The target is a DUF2922 domain-containing protein from Eubacteriales, possibly just one domain of it. Its binding site combines several strands, a neighbouring loop and a small part of a helix. The binder is an antibody Fv.

Target sequence: MDTTKKLIMTFNAEGGKSVNFTIDDPKNDLTELEVINAMNLIIEKNIFCPGEVDLVEAVKAKIVETNSTEYDLK

Starting design: VH: QITLKESGPTLVKPTQTLTLTCTVSGFSLTSNLVNWIRQPPGKALEWLGVIRPGNLKNYNAAFMSRLTITKDNSKNQVVLTMNNMDPVDTATYYCARAIRVGRRMRIDYWGQGTLVTVSS VL: DIQMTQSPSSLSASVGDRVTITCKASQDIRDNLAWYQQKPGKAPKLLIYDATSLETGVPDRFSGSGYGTDFTFTISSLQPEDIATYFCQQLYDFTLTFGQGTKLEIK

The two are predicted to dock like this:
Amino acid sequence: MDTTKKLIMTFNAEGGKSVNFTIDDPKNDLTELEVINAMNLIIEKNIFCPGEVDLVEAVKAKIVETNSTEYDLK
Amino acid sequence: QITLKESGPTLVKPTQTLTLTCTVSGFSLTSNLVNWIRQPPGKALEWLGVIRPGNLKNYNAAFMSRLTITKDNSKNQVVLTMNNMDPVDTATYYCARAIRVGRRMRIDYWGQGTLVTVSS
Amino acid sequence: DIQMTQSPSSLSASVGDRVTITCKASQDIRDNLAWYQQKPGKAPKLLIYDATSLETGVPDRFSGSGYGTDFTFTISSLQPEDIATYFCQQLYDFTLTFGQGTKLEIK
């Protein structure tokens, strides 16, 4: 069984758009405060927008864990 | 001289995991973006995702449940991993550099592309 | 996602002709639009960025215009080496999208 984790951070951008930024394999002891601080830093730096569209606010964050089991059938 | 080169070509069976390596030269992964884009035979280009400086990523929502993009700055490598491959995922896969000038971005250099075939 | 619709899907023209291809965005993208040339079996090559700016090394017979939702790509005098498929792409949104392409052939 393989397990993967993604931290998905959701923002609102100018024009009412929703944007997801992802960190793969976040540390196991990640705190809510660390996530909030990271999201606020992403908004503050504002260097990730492709077309002059700003991120406006942090909306939510979630950790998605995917477990997979592969059966190798001939 | 700026180059990107995808590994392959690759034959993958349905349900298996695809792994592609993009080896870059002439620019630093610490200050540039690398996109993965695919083109199914006879169809439009389809953006998969981007890895940014600081290891932050955006994925196309249609693929994000099975897609992981990673990099090793010291090896000049960007790696695409796509789980649970299906015959409809057969395509030419490209890695491509994007640059940021001010608040503007453009994709200015593409790899030659690598054919990924998914069949029994 | 922002949809990019190109017109026409294919086009035949003679050497020396003026060729015009259009691209429509499903929403306002300002001037965040690129045009690419893709020859058979090759990767796309960037021709135009920011709707109107010519990439270094691209011949000036290629040009782009438009702002907002309606964009035009022009080849002022078609050359034999211009046979390719041409794509537009928006870079306004965090999810990047491409037009379906226009296949250009010689009559």

Numbering is sequential along each chain, and antibody residues are marked heavy-chain or light-chain to set them apart from the target's. The site includes a target strand running from Val19 to Asp24 and a loop that passes from hydrophobic Ile47 and Phe48 to acidic Glu52 and Asp54. All structures and effects here are computed predictions, with no binding measured. Each round tests a mutation on the incumbent, the best design so far.

Round 1 tries light-chain Q27Y, and predicted binding is about the same. This CDR-L1 glutamine hydrogen-bonds to the target's Lys17. Tyrosine rests against that lysine instead, and light-chain Asp93 loses its salt bridge to it. The new packing may offset the polar losses, and the starting design remains the incumbent.

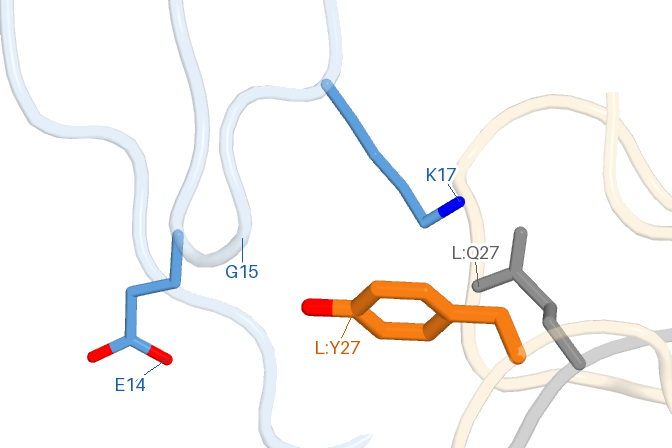
Light-chain Q27Y near the target's Glu14 and Lys17, with the old side chain gray, the new one orange and target residues blue. Here and below, any dashes link polar atoms that lie close in one sampled model; some don't hold up in repeat predictions, and the text doesn't count them.

In round 2, heavy-chain N58F is predicted to weaken binding greatly. The CDR-H2 asparagine hydrogen-bonds to the backbone of the target's Asn20 and lies against Phe21. The mutant cannot be placed reliably on the target, so we can only infer that a bulky ring with no polar group suits this strand poorly.

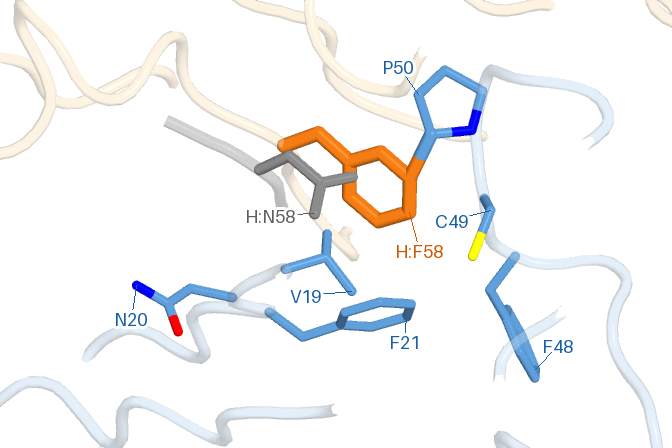
Heavy-chain N58F with the target's Val19, Asn20, Phe21 and Phe48.

Round 3 brings heavy-chain M105V, which leaves predicted binding essentially unchanged. Both side chains reach from CDR-H3 to the target's Pro50, and the valine variant adds a backbone hydrogen bond to it. A smaller hydrophobic residue seems sufficient but offers no advantage, so methionine stays.

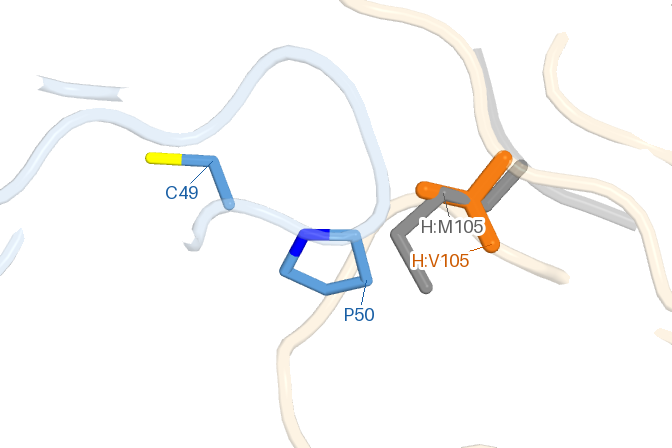
Heavy-chain M105V beside the target's Cys49 and Pro50.

Light-chain N32Q, in round 4, makes little difference to predicted binding. The CDR-L1 asparagine only grazes the target's Gly51, and the longer glutamine merely brushes Gly51 and Glu52. Some heavy-chain contacts rearrange without apparent net effect, and the mutation is not kept.

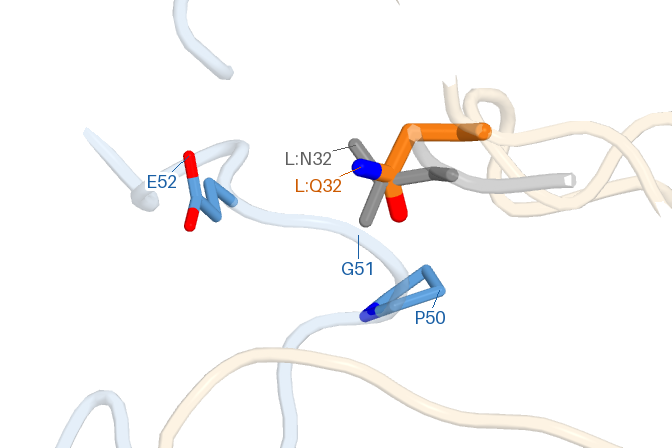
Light-chain N32Q near the target's Pro50, Gly51 and Glu52.

Round 5 tests heavy-chain N58M, and the variant is predicted to bind more weakly. Methionine is more flexible than phenylalanine, but it too lacks the amide that bonds to the backbone of the target's Asn20. That shared loss is a plausible cause, although the modelled complex is again too uncertain to show new contacts.

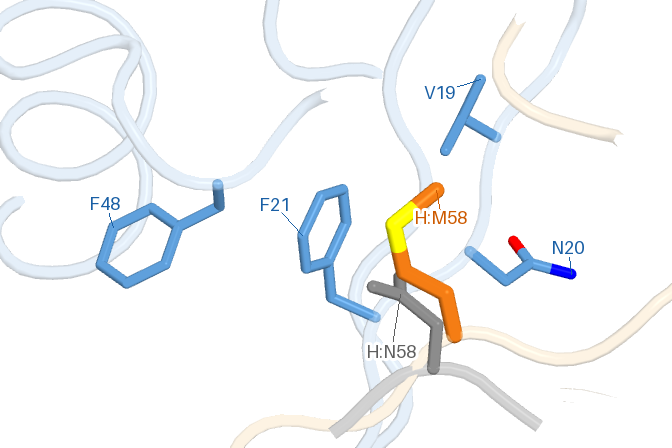
Heavy-chain N58M with the target's Val19, Asn20, Phe21 and Phe48.

Heavy-chain Y59R follows in round 6 and is predicted to weaken binding sharply. This CDR-H2 tyrosine sits against the target's Thr22 and hydrogen-bonds to Asp24. Arginine could in principle pair with the aspartate, yet no dependable binding arrangement emerges. A complementary charge is apparently no substitute for the shape of the ring and its hydroxyl.

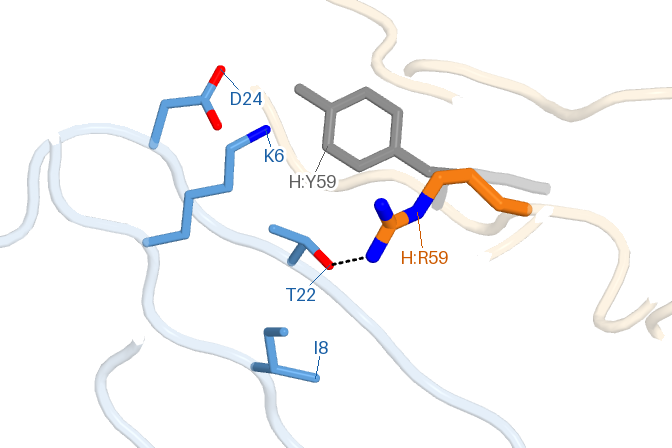
Heavy-chain Y59R among the target's Lys6, Ile8, Thr22 and Asp24.

With heavy-chain R52Y in round 7, the antibody is predicted to bind much more tightly. The CDR-H2 arginine contacts the target's Phe21 and Phe48 and hydrogen-bonds to the Phe48 backbone. Tyrosine gives up Phe21 but preserves the packing and hydrogen bond at Phe48. A neutral ring probably suits this hydrophobic patch better than a charge that must shed water to enter it.

Elsewhere, light-chain Tyr92 gains packing and a backbone hydrogen bond with the target's Glu52, while heavy-chain Arg103 shifts from Glu52 to the backbone of Gly51. This variant becomes the incumbent.

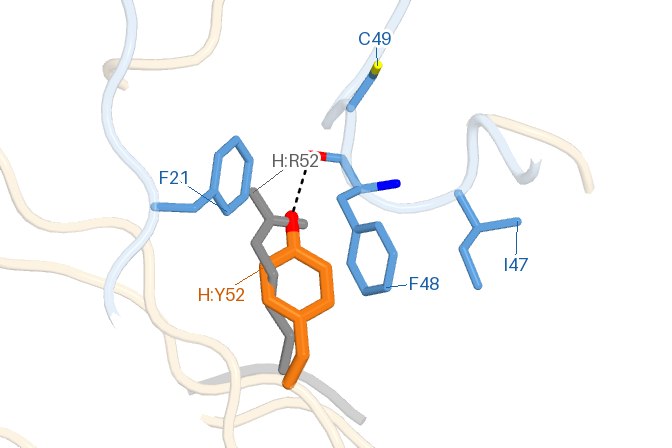
Heavy-chain R52Y with the target's Phe21, Ile47, Phe48 and Cys49.

Round 8 introduces heavy-chain R100L, which is predicted to weaken binding. From CDR-H3, the arginine hydrogen-bonds to the target's backbone at Ile47 and Cys49 and leans on Ile47. Leucine hardly reaches either residue. Although the loop has hydrophobic side chains, its backbone seems to call for a long hydrogen-bond donor.

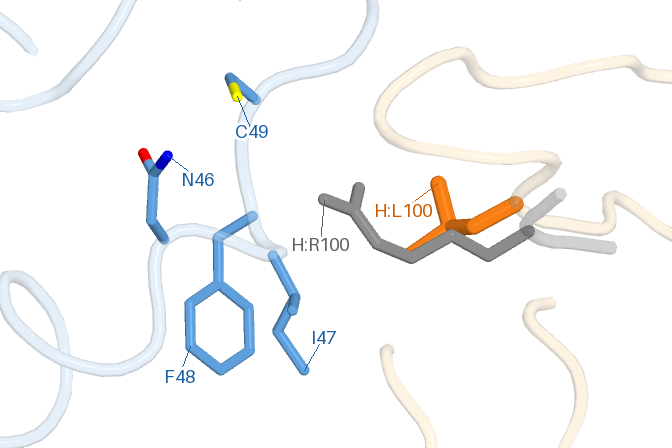
Heavy-chain R100L alongside the target's Asn46, Ile47, Phe48 and Cys49.

The round 9 variant, light-chain F94G, is predicted to bind more weakly. This CDR-L3 phenylalanine nestles among the target's Val19, Phe21, Cys49, Pro50, Val53 and Leu55, bridging strand and loop. Glycine leaves only glancing contact with Phe48 and Pro50, and heavy-chain Tyr52 and Asn58 lose their hydrogen bonds to the target backbone. Uncovering the hydrophobic patch is the likely main cost.

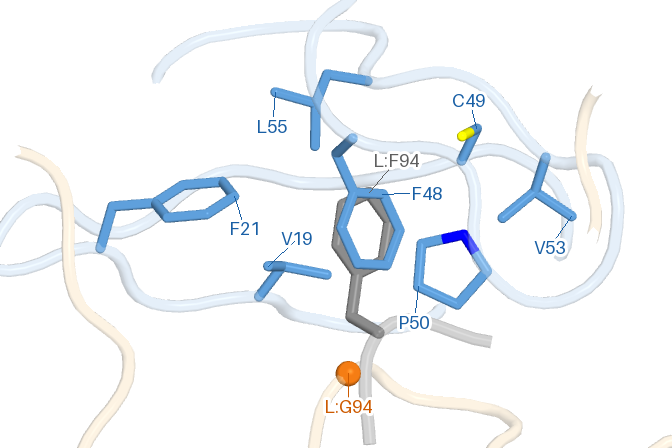
Light-chain F94G amid the target's Val19, Phe21, Pro50, Val53 and Leu55.

In round 10, heavy-chain R103I is predicted to weaken binding. The CDR-H3 arginine forms a salt bridge with the target's Asp54 and a hydrogen bond to the Gly51 backbone. The isoleucine side chain can make neither and just skims Cys49, Pro50 and Gly51, suggesting that reach and positive charge matter at this acidic end of the loop.

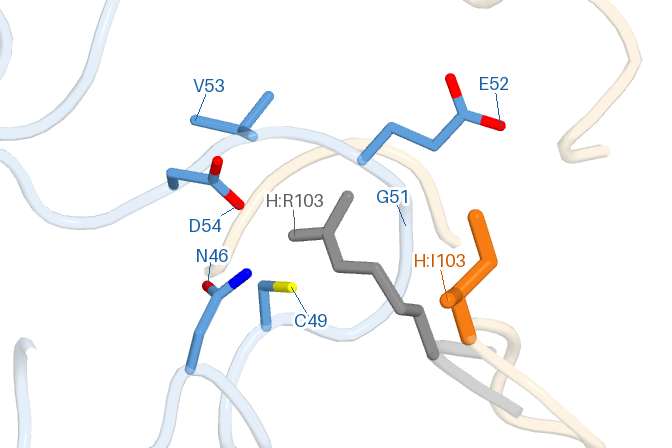
Heavy-chain R103I near the target's Cys49, Gly51, Glu52 and Asp54.

Round 11 makes light-chain F94M, and the prediction is weaker binding. Methionine holds on to the target's Val19, Phe21, Cys49 and Pro50 but loses Val53 and Leu55, while hydrogen bonds from CDR-H3 shift or disappear. Read alongside the glycine result, this suggests that a broad, rigid ring fills the space better than a flexible hydrophobic chain.

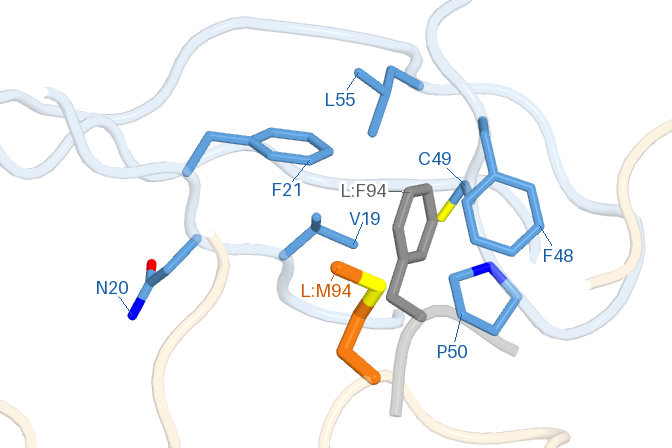
Light-chain F94M with the target's Val19, Phe21, Cys49, Pro50 and Leu55.

Light-chain L91Q, in round 12, leaves predicted binding about level with the incumbent. This CDR-L3 position hydrogen-bonds to the target's Gly51 from backbone to backbone, which may be why changing the side chain matters little. Its light-chain neighbours pick up contacts with the target's Val53 and Asp54, but extra contacts need not mean a better design. Leucine is retained.

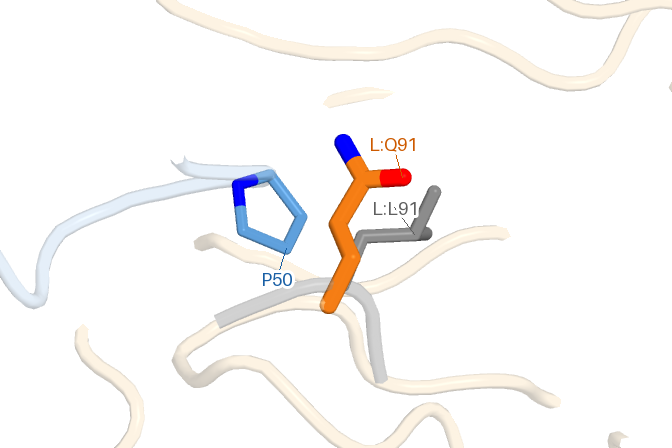
Light-chain L91Q next to the target's Pro50.

Round 13 tries heavy-chain N58V, which is predicted to weaken binding. Valine still touches the target's Phe21, but the hydrogen bond to the Asn20 backbone is gone, as are several from other binder residues to the target loop. Phenylalanine, methionine and valine differ in size and all fare worse, which points to the missing amide as the common cause.

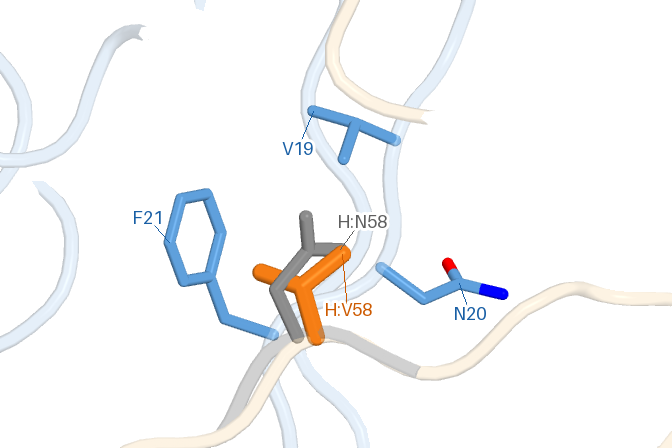
Heavy-chain N58V beside the target's Val19, Asn20 and Phe21.

Carrying heavy-chain R104Y, the round 14 variant is predicted to bind more weakly. The CDR-H3 arginine's salt bridge with the target's Glu52 gives way to a neutral hydrogen bond and packing, and light-chain Tyr92 loses its hold on the same glutamate. Glu52 appears to prefer a positively charged partner here.

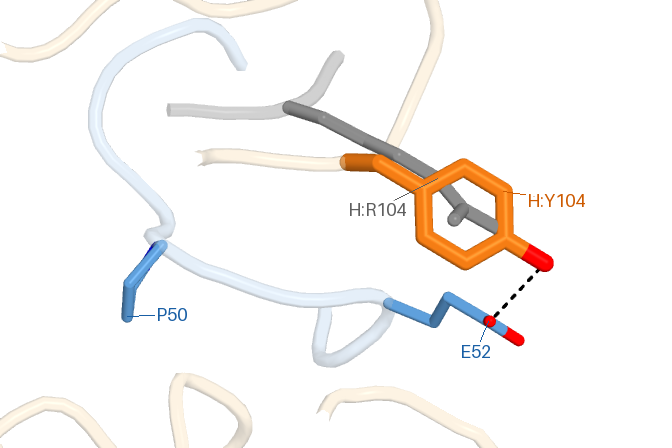
Heavy-chain R104Y with the target's Pro50 and Glu52.

In round 15, light-chain T95P is predicted to strengthen binding greatly. Neither threonine nor proline makes lasting contact with the target from this CDR-L3 position. Elsewhere, heavy-chain Tyr52 gains the target's Phe21 and Ile47, heavy-chain Leu56 trades Phe48 for Ile47, and heavy-chain Lys57 and Asn58 lose some packing.

These shifts do not clearly explain so large a gain. Proline restricts the backbone and may steady the loop next to light-chain Phe94, though that is an inference. The mutation joins heavy-chain R52Y in the new incumbent.

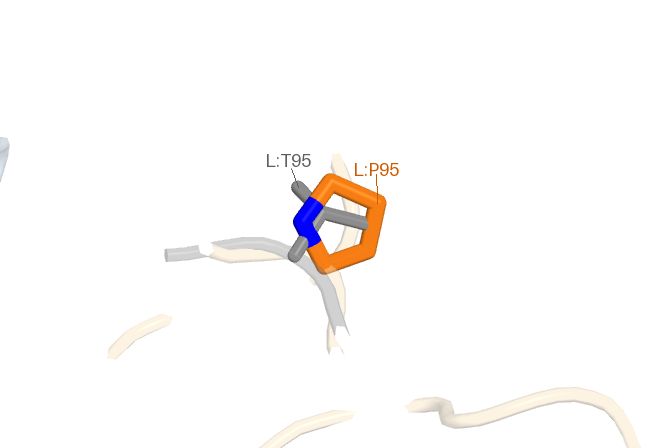
Light-chain T95P, with the old binder laid onto the new pose and no target residue near enough to draw.

Round 16 tests heavy-chain Y59W, and the variant is predicted to bind far more weakly. In the incumbent, the tyrosine lies against the target's Lys6, Thr22 and Asp24 and hydrogen-bonds to Asp24. Tryptophan keeps only Thr22, and heavy-chain Met64 in the framework loses contact with Lys6 and Ile8. As with arginine, the likely problem is losing tyrosine's particular fit and well-placed hydroxyl.

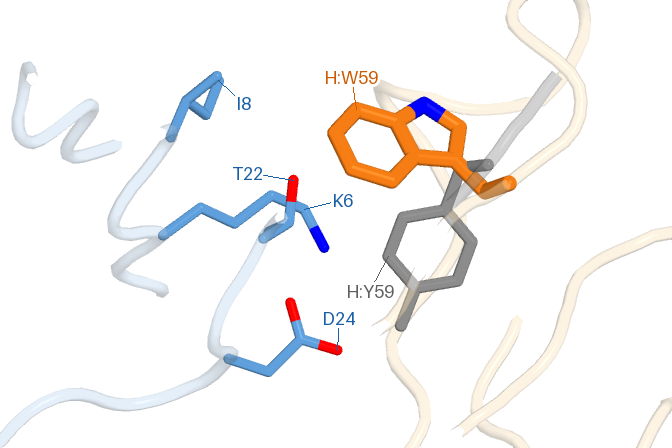
Heavy-chain Y59W among the target's Lys6, Ile8, Thr22 and Asp24.

Heavy-chain Y52W, in round 17, is predicted to weaken binding severely. Tryptophan meets the target's Phe21, Ile47 and Phe48 as tyrosine does, but it lacks the hydrogen bond to the Phe48 backbone, and heavy-chain Leu56 and Met105 lose packing on that loop. Arginine offers the bond without an aromatic ring and tryptophan a ring without the bond, so tyrosine plausibly does best by supplying both.

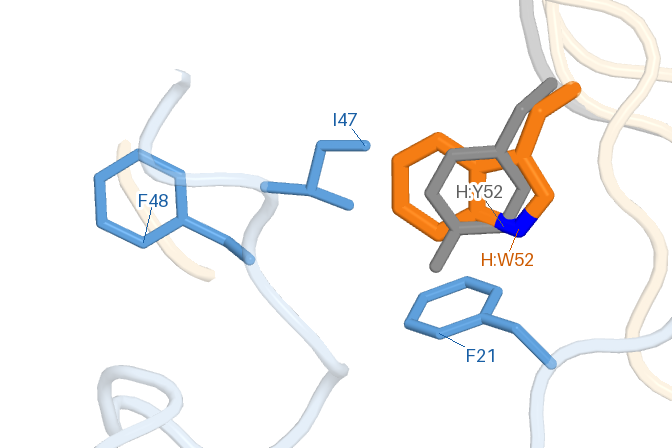
Heavy-chain Y52W with the target's Phe21, Ile47 and Phe48.

The best design overall is the incumbent from round 15. It carries heavy-chain R52Y/light-chain T95P and is predicted to bind much more tightly than the start, with a confidently modelled interface.

Final design: VH: QITLKESGPTLVKPTQTLTLTCTVSGFSLTSNLVNWIRQPPGKALEWLGVIYPGNLKNYNAAFMSRLTITKDNSKNQVVLTMNNMDPVDTATYYCARAIRVGRRMRIDYWGQGTLVTVSS VL: DIQMTQSPSSLSASVGDRVTITCKASQDIRDNLAWYQQKPGKAPKLLIYDATSLETGVPDRFSGSGYGTDFTFTISSLQPEDIATYFCQQLYDFPLTFGQGTKLEIK

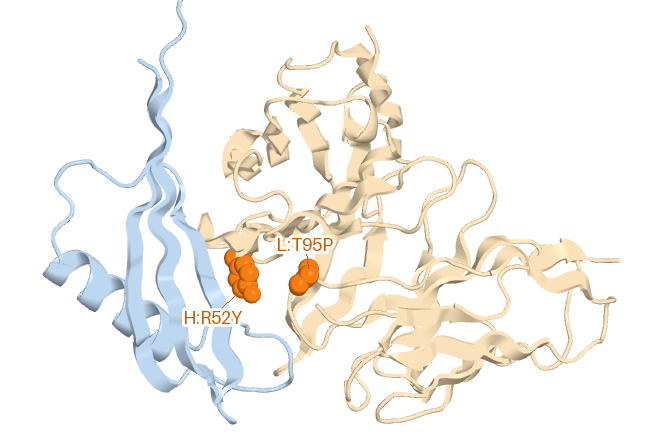
The whole final complex, with the target pale blue, the binder pale orange and the side chains that differ from the start as orange spheres.

Against this target, the predictions favor a binder that holds both the strand and the adjacent loop. Along the strand, they favor a small amide at heavy-chain 58 for the Asn20 backbone and tyrosine at heavy-chain 59 for Thr22 and Asp24. The hydrophobic surface around the target's Val19, Phe21, Phe48 and Pro50 is best served by tyrosine at heavy-chain 52 and phenylalanine at light-chain 94. Proline is favored at light-chain 95, perhaps for loop shape. Arginines at heavy-chain 100, 103 and 104 suit the target loop's backbone and its acidic Glu52 and Asp54.

Light-chain 27, 32 and 91 and heavy-chain 105 each tolerate the one replacement tried. The changes to avoid, by these predictions, are replacing a side chain that bonds to the target backbone with a nonpolar one, removing the charge from those CDR-H3 arginines, and giving up the ring at light-chain 94. At heavy-chain 52 and 59, neither arginine nor tryptophan comes close to tyrosine in predicted binding.